# A nanobody against a Hymenobacteraceae transporter

Our target was a transporter from the Hymenobacteraceae, or possibly one domain of it. The site was a patch of strands and loops where a few hydrophobic side chains lay among many charged and polar ones.

The target sequence: MAQDELPEMKTDRPDQTESSSIVPRRTVQLETGFFFQKDTQGDTELKSHAYPTALLRVGVLKNVELLFLAAYRDSVIQKNDRRKLQGMGPLSVGAKVKLWNESGWRPEAALLFRVLLPTGNRQFRPANPEPHMRLNLSHQLTDKMELAYNLVHGWADGYSVPGYTASLSYEVHDKISVFGEVFGSKEEGEKAGHQADAGILFLVLPNLQLDVAVGTRLNAAAPDYFVTSGISVRLPH

The starting nanobody, 114 residues long: QVQLVETGGGLVQPGGSLRLSCTASGFTIGRDWMTWYRQAPGKQRELVAVIVNSTLSFNYTDSVRGRFTISRDNTKNMVYLQMNSLKPEDTAVYYCNVPIYNSWGQGTQVTVSS

Here is the predicted structure of the unmutated complex.
């Protein structure tokens, strides 16, 4: 690599589709922000906040990064009475491995494995470790348009939870990209929940990004809506 | 049809423990929020605990905080309320509830008395 010419930063924030890109060797990338979601079941309402959400990605080999995900959570549930709970959520640790580059019809591919650990505040803590896998795929359709999608499989509470994401992004300016996305998941024996979202990415510097996204349910099985906004930085640049 | 059956109630001495169970039928517990309520004689029904998912549960009253734990076992389609260090003021009928279906069981009596 030429001196000081690392590729432009690619983030996994703010969309739900994680990239097929690996953070360069000997770099660290922090993607942080805040998250708000409203969800309603029956007469009960849940407002979930996280400030911050934090994703740390560490380039360890040409085709391998390690990742660490944590959040400080603030959740409010309300029926007749309101109850608030705040504290550290559980830590996820994992790795993303580049499988191959895009070639003709073949997408660029990466495989992500992570585990949600039973850590953090008791009421946010899972009873058992929860593994999670993603196959992250992308096509550069034009110089300015990218299709990215994930095949997702998680395990929680003794159930498997398959899911999907698909995101189409467009570079409207050298420093500004927009995207639209759909995603969903299905727990065994339940209707799948589906959501759509859209957002804007501002690449203020080659290693510094601001972003915002908003999402909404596509069916009744999904949470009502969410909003997220954040900052991502890679060092060294 | 969605049905909920509470079990595990009984008479216990102060300082004792009980584990209440709620068996669900007619649906599979997955993403459905599950709750426990209690109602003492002459009082309004009060929310005791909610479990939202594997990484979020709430205790609603400070008097039960640290003493009661809501949990679930999706393989048995059951929700539990583990009650430790029981006090006479915990005497009530305990109900489980599924908000999305607005479904209730018949309740199970817990009596804490020497």
């Amino acid at each position: 690599m030429a001196q000081d010419e690392l590729p432009e930063m690619k983030t996994d924030r703010p969309d739900q589709t994680e990239s097929s890109s690996i953070v360069p060797r000997r770099t660290v990338q922090l993607e942080t922000g805040f998250f708000f979601q409203k969800d309603t079941q029956g007469d009960t309402e849940l407002k979930s906040h996280a400030y911050p959400t934090a994703l740390l990605r560490v380039g360890v080999l040409k085709n391998v990064e390690l990742l660490f995900l944590a959040a400080y959570r603030d959740s409010v549930i309300q029926k007749n009475d309101r109850r608030k709970l705040q504290g550290m959520g559980p830590l996820s640790v994992g790795a993303k491995v580049k499988l191959w580059n895009e070639s003709g019809w073949r997408p660029e591919a990466a495989l992500l494995f992570r585990v949600l650990l039973p850590t953090g505040n008791r009421q946010f803590r899972p009873a058992n470790p929860e593994p999670h896998m993603r196959l992250n795929l992308s096509h550069q359709l034009t110089d300015k348009m990218e299709l990215a999608y994930n095949l997702v499989h998680g395990w929680a509470d003794g159930y498997s939870v398959p899911g999907y994401t698909a995101s189409l992004s467009y570079e409207v300016h050298d420093k500004i990209s927009v995207f639209g996305e759909v995603f969903g998941s299905k727990e065994e024996g339940e209707k799948a929940g589906h959501q759509a979202d859209a957002g804007i990415l501002f690449l203020v510097l080659p290693n510094l990004q601001l972003d915002v996204a908003v999402g909404t349910r596509l069916n009744a099985a999904a949470p009502d809506y969410f909003v997220t906004s954040g900052i991502s930085v890679r060092l060294p640049h | 049809q969605v049905q909920l059956v509470e079990t595990g109630g009984g008479l216990v001495q102060p300082g004792g423990s009980l584990r209440l169970s709620c068996t669900a039928s007619g649906f599979t517990i997955g993403r459905d929020w599950m709750t426990w309520y209690r109602q003492a004689p002459g009082k309004q029904r009060e929310l005791v605990a909610v479990i939202v998912n594997s990484t979020l549960s709430f205790n609603y009253t400070d008097s039960v905080r640290g003493r009661f734990t809501i949990s679930r076992d999706n393989t048995k389609n059951m929700v539990y309320l583990q009650m430790n260090s029981l006090k006479p003021e915990d005497t009530a009928v305990y109900y489980c509830n599924v908000p999305i279906y607005n479904s209730w069981g018949q309740g199970t009596q817990v009596t804490v008395s020497s």

Every structure and binding outcome here came from prediction, and nothing was measured. Numbering runs sequentially along each chain, with no antibody scheme.

In the starting model, the binder's CDR1 lay against target Gln41 and the loop around Glu190, CDR2 covered target Leu46 and Ile77, and CDR3 met target Gln41 and Thr44. Each mutant was built on the best design so far, the current lead, and compared with it.

## CDR2 and its neighboring loops

We began with S54G, in CDR2, and the predicted affinity for the target was far lower. Binder Ser54 had hydrogen-bonded to target Glu130, and the mutant could not be placed with confidence. Glycine removes the hydroxyl and frees the backbone, so a looser loop may have been part of the cost.

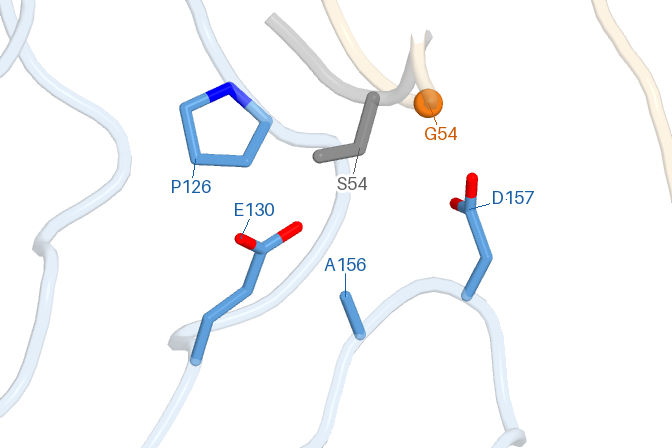
S54G laid onto the lead's pose near target Glu130 and Asp157, with the old side chain in gray, the new one in orange and target residues in blue. In every panel, a dashed line is a polar contact in that particular model; the text follows the consensus of the predictions, so the two can differ.

The I29L/L56V pair, in CDR1 and CDR2, sharply reduced predicted affinity. Binder Ile29 had made a backbone hydrogen bond to target Tyr159, while binder Leu56 rested on target Leu46, Ser75 and Phe124. No reliable pose emerged. Valine may have been too short for that patch, but either mutation could have been responsible.

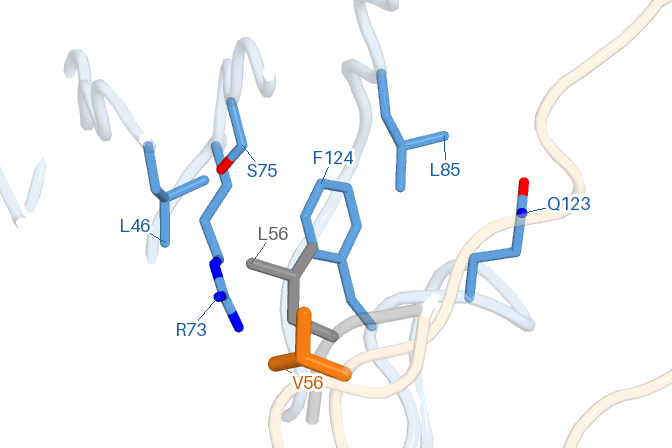
L56V laid onto the lead's pose, with target Leu46, Ser75 and Phe124.

For V52D/P99G, in CDR2 and CDR3, the computed binding call was a large loss. Binder Val52 had packed against target Leu46, and binder Pro99 against target Thr44. The mutant had no dependable placement. A charge beside leucine and the loss of proline's rigidity were both plausible costs.

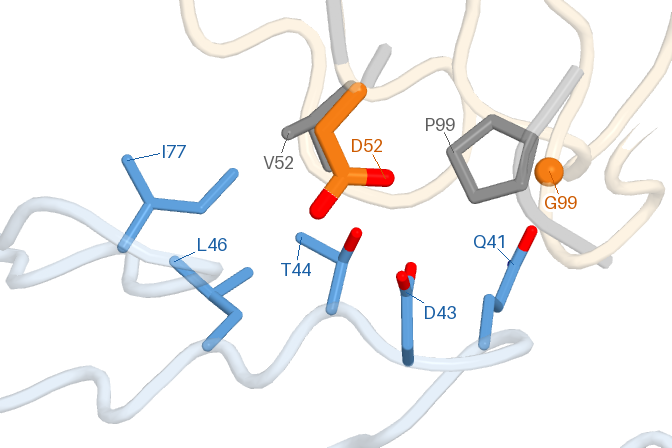
V52D/P99G laid onto the lead's pose, with target Thr44, Leu46 and Ile77.

After T55D, in CDR2, the expected affinity was much lower. Binder Thr55 had hydrogen-bonded to target Arg73 and leaned on target Pro126. You might think aspartate would suit the arginine, but no convincing complex formed. Perhaps a carboxylate was unwelcome against the proline ring.

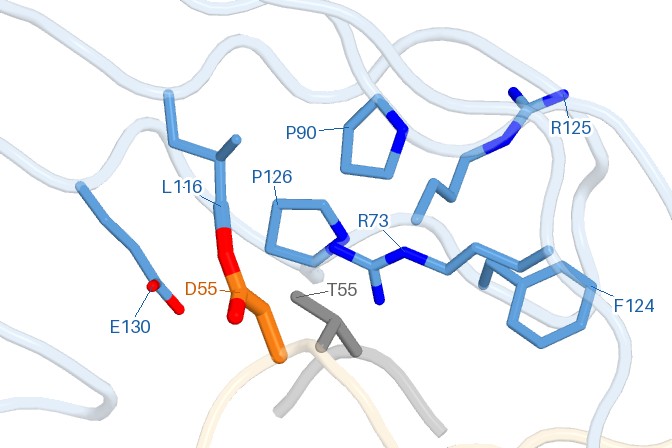
T55D with target Arg73, Pro126 and Glu130.

## CDR1 and the edge of CDR2

The G30S/W33F pair, in CDR1, enhanced predicted affinity. Binder Phe33 kept the tryptophan's packing on target Asp39, Gln41, Thr44 and Leu46 and its backbone hydrogen bond to Gln41, while letting go of Thr40 and Glu45. Binder Ser30 only grazed target Glu190, where glycine had made a backbone hydrogen bond.

Elsewhere, binder Arg31 reached the backbone of target Ala221, and binder Thr35 and Leu47 closed onto target Lys79. The hydrogen bonds from binder Ser54 to target Glu130, and from the binder's Arg31 and Thr55 backbones to target Glu187 and Arg73, disappeared. The smaller ring may have let the nanobody settle differently, though neither mutation was tried alone. This mutant became the current lead.

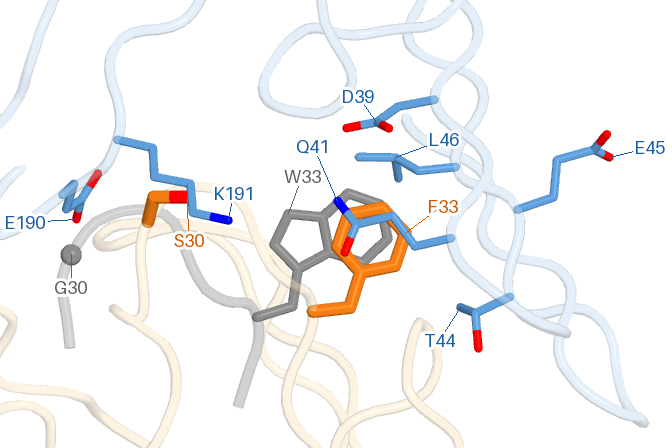
G30S/W33F with target Asp39, Gln41, Thr44, Leu46 and Glu190.

The modelled call for R31E/T55I, in CDR1 and CDR2, was a heavy loss. Binder Arg31 had formed a salt bridge with target Asp39 and hydrogen bonds with target Gln41 and Ala221, while binder Thr55 sat on target Pro126. The mutant's position was unresolved. Reversing a charge beside aspartate looked costly, but the isoleucine could also have contributed.

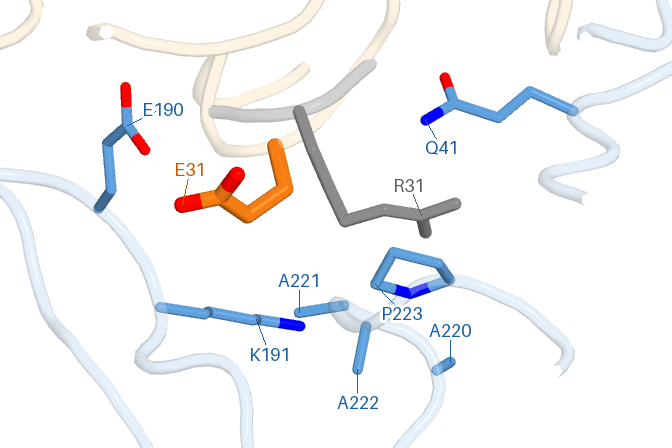
R31E with target Gln41, Glu190 and Ala221.

With S57T, in CDR2, the predicted affinity was about the same. Serine and threonine alike only brushed target Leu85 and Gln123, so the extra methyl apparently had little to do. We kept Ser57.

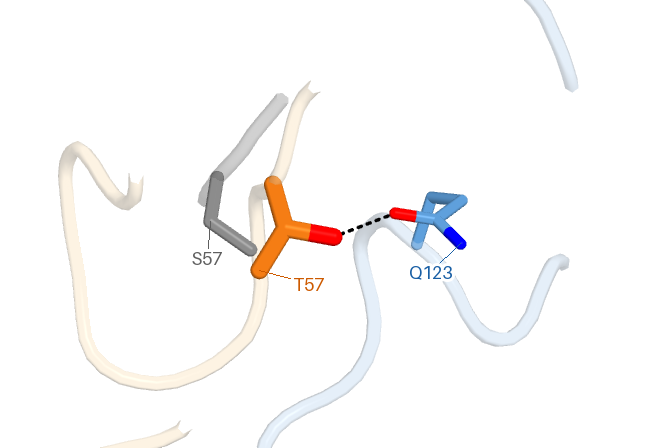
S57T beside target Gln123.

The S30Q/F33I pair, in CDR1, greatly reduced computed affinity. Binder Gln30 packed on target Tyr159 and Glu187, where serine had just skimmed Glu190. Binder Ile33 held on to target Gln41 and Thr44 but lost Asp39 and Leu46, and binder Tyr37 lost its hydrogen bond to target Lys79. A branched side chain may not have spanned the surface as a flat ring did, although the two effects could not be separated.

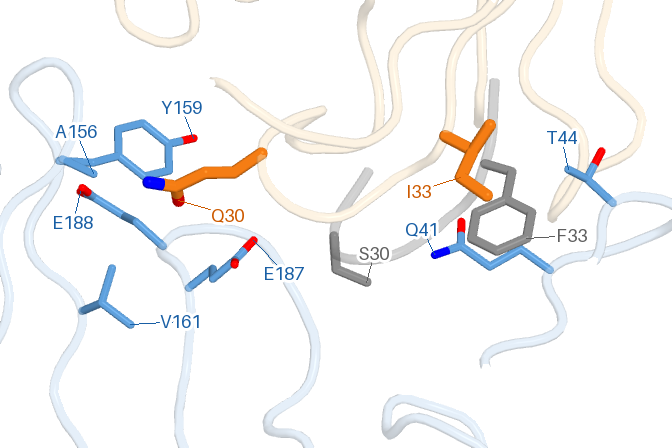
S30Q/F33I with target Gln41, Thr44, Tyr159 and Glu187.

For R31L, in CDR1, the predicted binding call was a large loss, with no trustworthy pose. Leucine could offer neither the arginine's salt bridge to target Asp39 nor its hydrogen bond to the backbone of target Ala221. That suggested this acidic corner needed a charged hydrogen-bond donor.

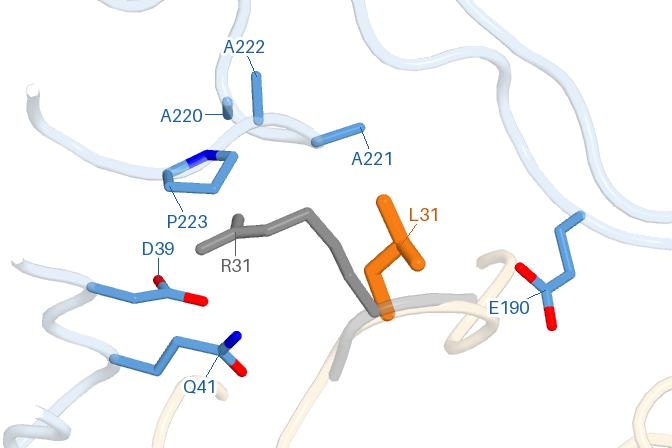
R31L laid onto the lead's pose, with target Asp39, Gln41 and Ala221.

After R31W, at the same position, the modelled affinity was far lower. Tryptophan kept the backbone hydrogen bond to target Gln41, bonded to the backbone of target Lys191, and packed on target Gly193 and Ala221. But the salt bridge was gone and the pose shifted, pulling binder Thr35, Thr55 and Phe58 off target Lys79, Pro126 and Ser75, respectively. Bulk apparently could not replace charge.

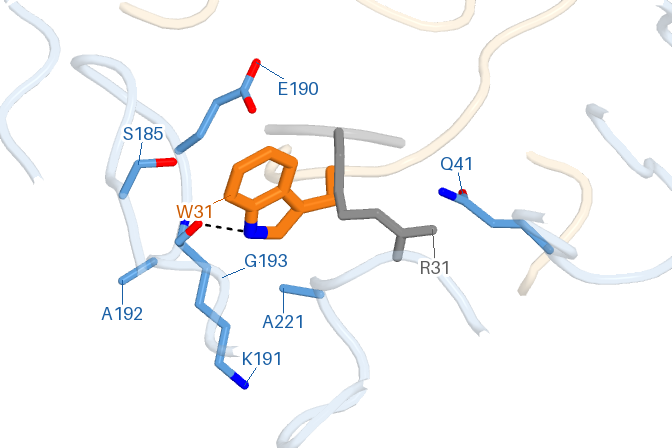
R31W with target Gln41, Lys191, Gly193 and Ala221.

The S54P/Y101V pair, in CDR2 and CDR3, strongly reduced expected affinity. Binder Pro54 packed on target Asp157, which serine had scarcely reached, and binder position 101 had no stable target contact either way. The contacts did not explain the result, though either mutation might have altered a loop's shape.

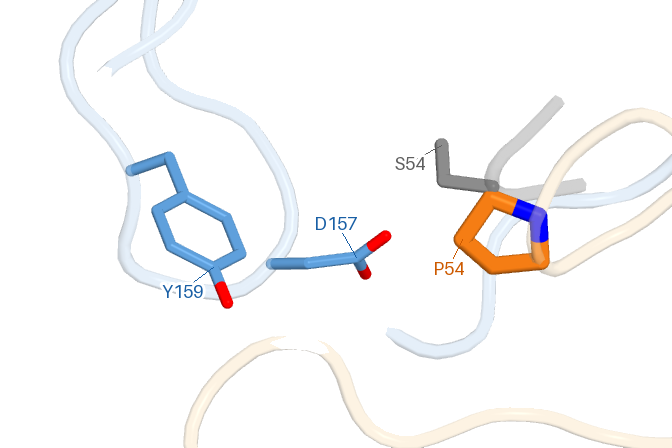
S54P with target Asp157 and Tyr159.

The computed call for F33R, in CDR1, was a large loss. The binder's ring had covered target Asp39, Gln41, Thr44 and Leu46, and with arginine there was no credible placement. Even with an aspartate nearby, this surface seemed to prefer a flat aromatic face to a flexible charge.

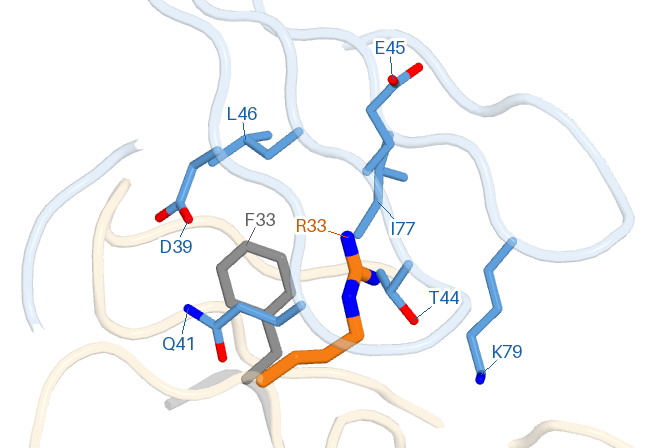
F33R laid onto the lead's pose, with target Asp39, Gln41, Thr44 and Leu46.

## CDR3

After P99E, the predicted affinity was much lower. Binder Pro99 had simply packed on target Thr44. Glutamate kept that packing and added a hydrogen bond to Thr44 and a salt bridge to target Lys79, but it also approached the negative charge of target Asp43. Binder Thr35 lost its packing on Lys79, and binder Tyr37 and Tyr60 lost hydrogen bonds to Lys79 and the target's Asp81 backbone. New contacts from binder Ser30, Ser54 and Leu56 did not compensate. Repulsion, competition for the lysine and a less rigid loop were all possible causes.

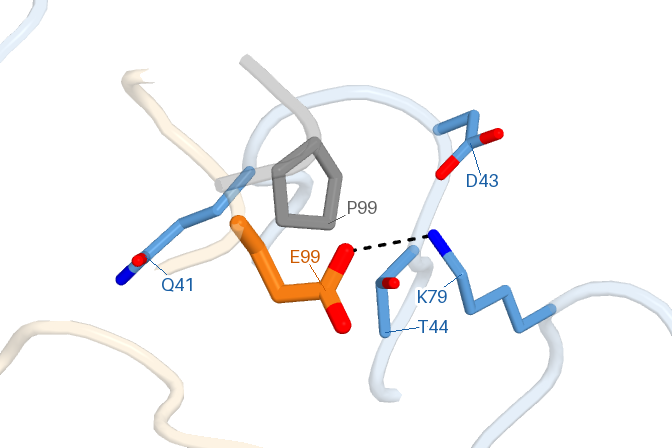
P99E with target Asp43, Thr44 and Lys79.

The I100R mutation, next along the loop, enhanced predicted affinity. Arginine preserved isoleucine's packing on target Gln41 and added a hydrogen bond to the backbone of target Ala220. Binder Arg31 also gained one to the backbone of target Ser185. A long side chain with a polar tip could apparently pack and still reach a carbonyl beyond. This became the current lead, carrying G30S/W33F with it.

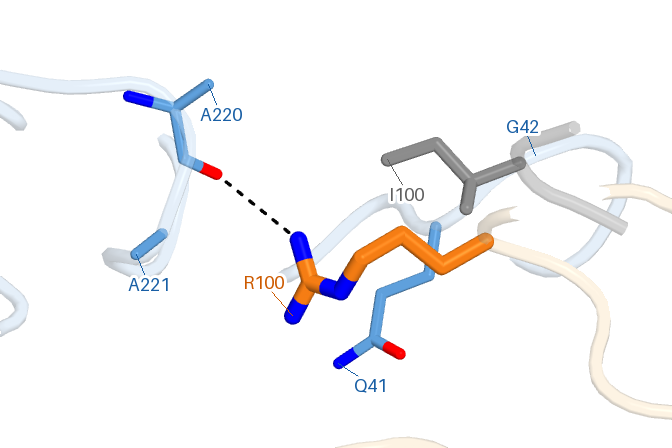
I100R with target Gln41 and Ala220.

For N97W, at the base of CDR3, the modelled binding call was a loss. Asparagine had only grazed target Lys79, and tryptophan did no more than brush Lys79 and Asp43. Binder Thr55 gained a hydrogen bond to the target's Gln123 backbone and binder Leu56 met target Leu85, but binder Thr35 came off Lys79. The ring may have crowded the lysine without finding a surface of its own.

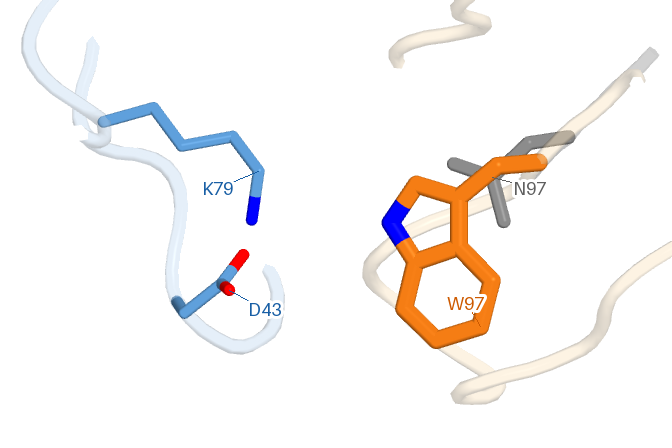
N97W with target Asp43 and Lys79.

## The CDR2 strand and CDR1

After S57G, in CDR2, the expected affinity was lower. Serine's faint contact with target Leu85 and Gln123 vanished. Next door, binder Phe58 slipped off target Leu46 and Ser75, binder Tyr60 left target Ile77, and binder Arg65 approached the like charge of target Arg83. Since threonine had been tolerated, having a side chain here probably helped keep the strand in shape.

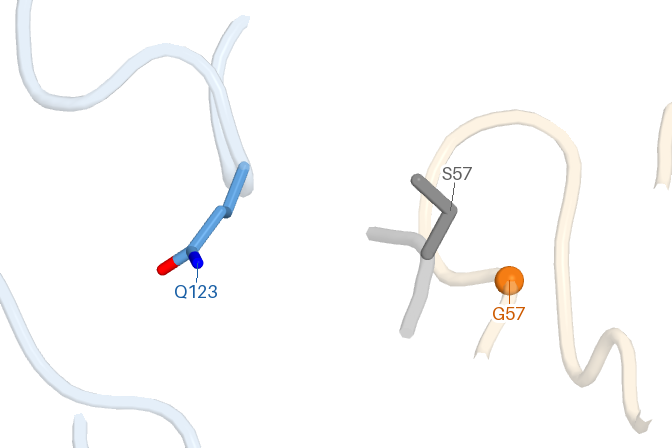
S57G beside target Gln123.

The I29V/S57T pair, in CDR1 and CDR2, reduced predicted affinity. Binder Val29 lost isoleucine's light touch on target Glu190, while Thr57, like serine, skimmed target Leu85 and Gln123. Binder Leu56 gained packing on target Leu46 and Ser75, but binder Tyr60 lost its hydrogen bond to the target's Asp81 backbone. S57T alone had been neutral in an earlier lead, so suspicion fell on I29V, perhaps through weaker support of CDR1.

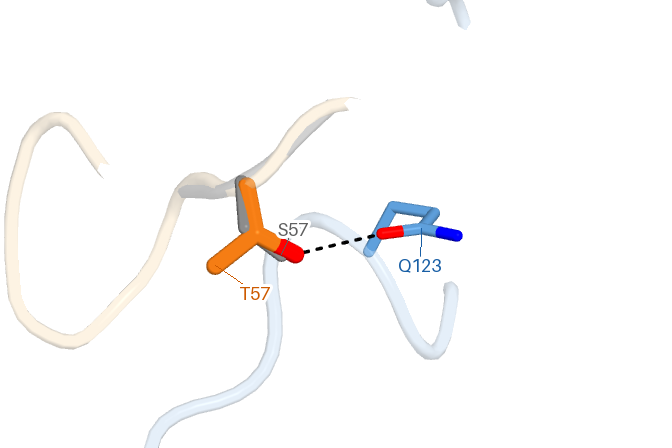
S57T beside target Gln123.

## The whole interface

The best design overall was G30S/W33F/I100R. It was predicted to bind far better than the start, and its modelled interface was moderately confident.

Its sequence: QVQLVETGGGLVQPGGSLRLSCTASGFTISRDFMTWYRQAPGKQRELVAVIVNSTLSFNYTDSVRGRFTISRDNTKNMVYLQMNSLKPEDTAVYYCNVPRYNSWGQGTQVTVSS

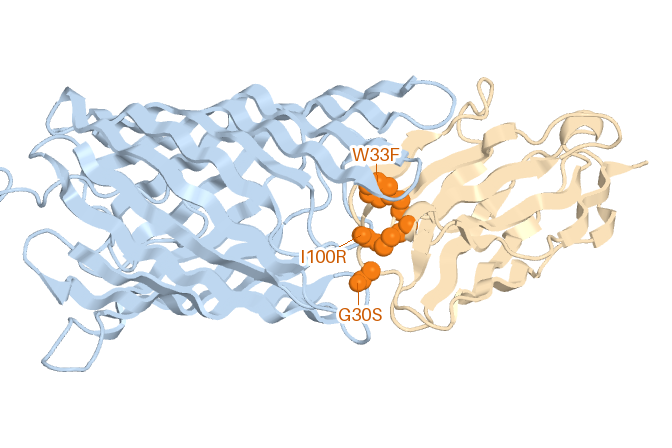
The final complex, with the target in pale blue, the binder in pale orange and the side chains that differ from the start as orange spheres.

So what does this target want? The predictions favor binder side chains on either side of target Gln41 that are long and positively charged: Arg31, which in the final model paired with target Glu187 and bonded to the Ser185 backbone, and Arg100, which reached the backbone of target Ala220. They also favor an aromatic ring at binder position 33 across target Asp39, Gln41, Thr44 and Leu46, with phenylalanine, accompanied by Ser30, doing best.

The rest of the modelled interface rested on binder Val50, Val52, Leu56, Phe58 and Tyr60, which together gave hydrophobic cover to target Leu46, Ile77, Leu85 and Phe124. Binder Thr35, Tyr37 and Leu47 surrounded target Lys79.

The predictions argue for keeping the binder's Ser54, Thr55 and Pro99, probably Ile29, and a small hydroxyl side chain at 57. They argue against glycine at 54 or 57, acids at 55 or 99, hydrophobic replacements at 31, arginine at 33 and tryptophan at 97. A new contact counted for little when it came with the loss of those already holding the nanobody in place.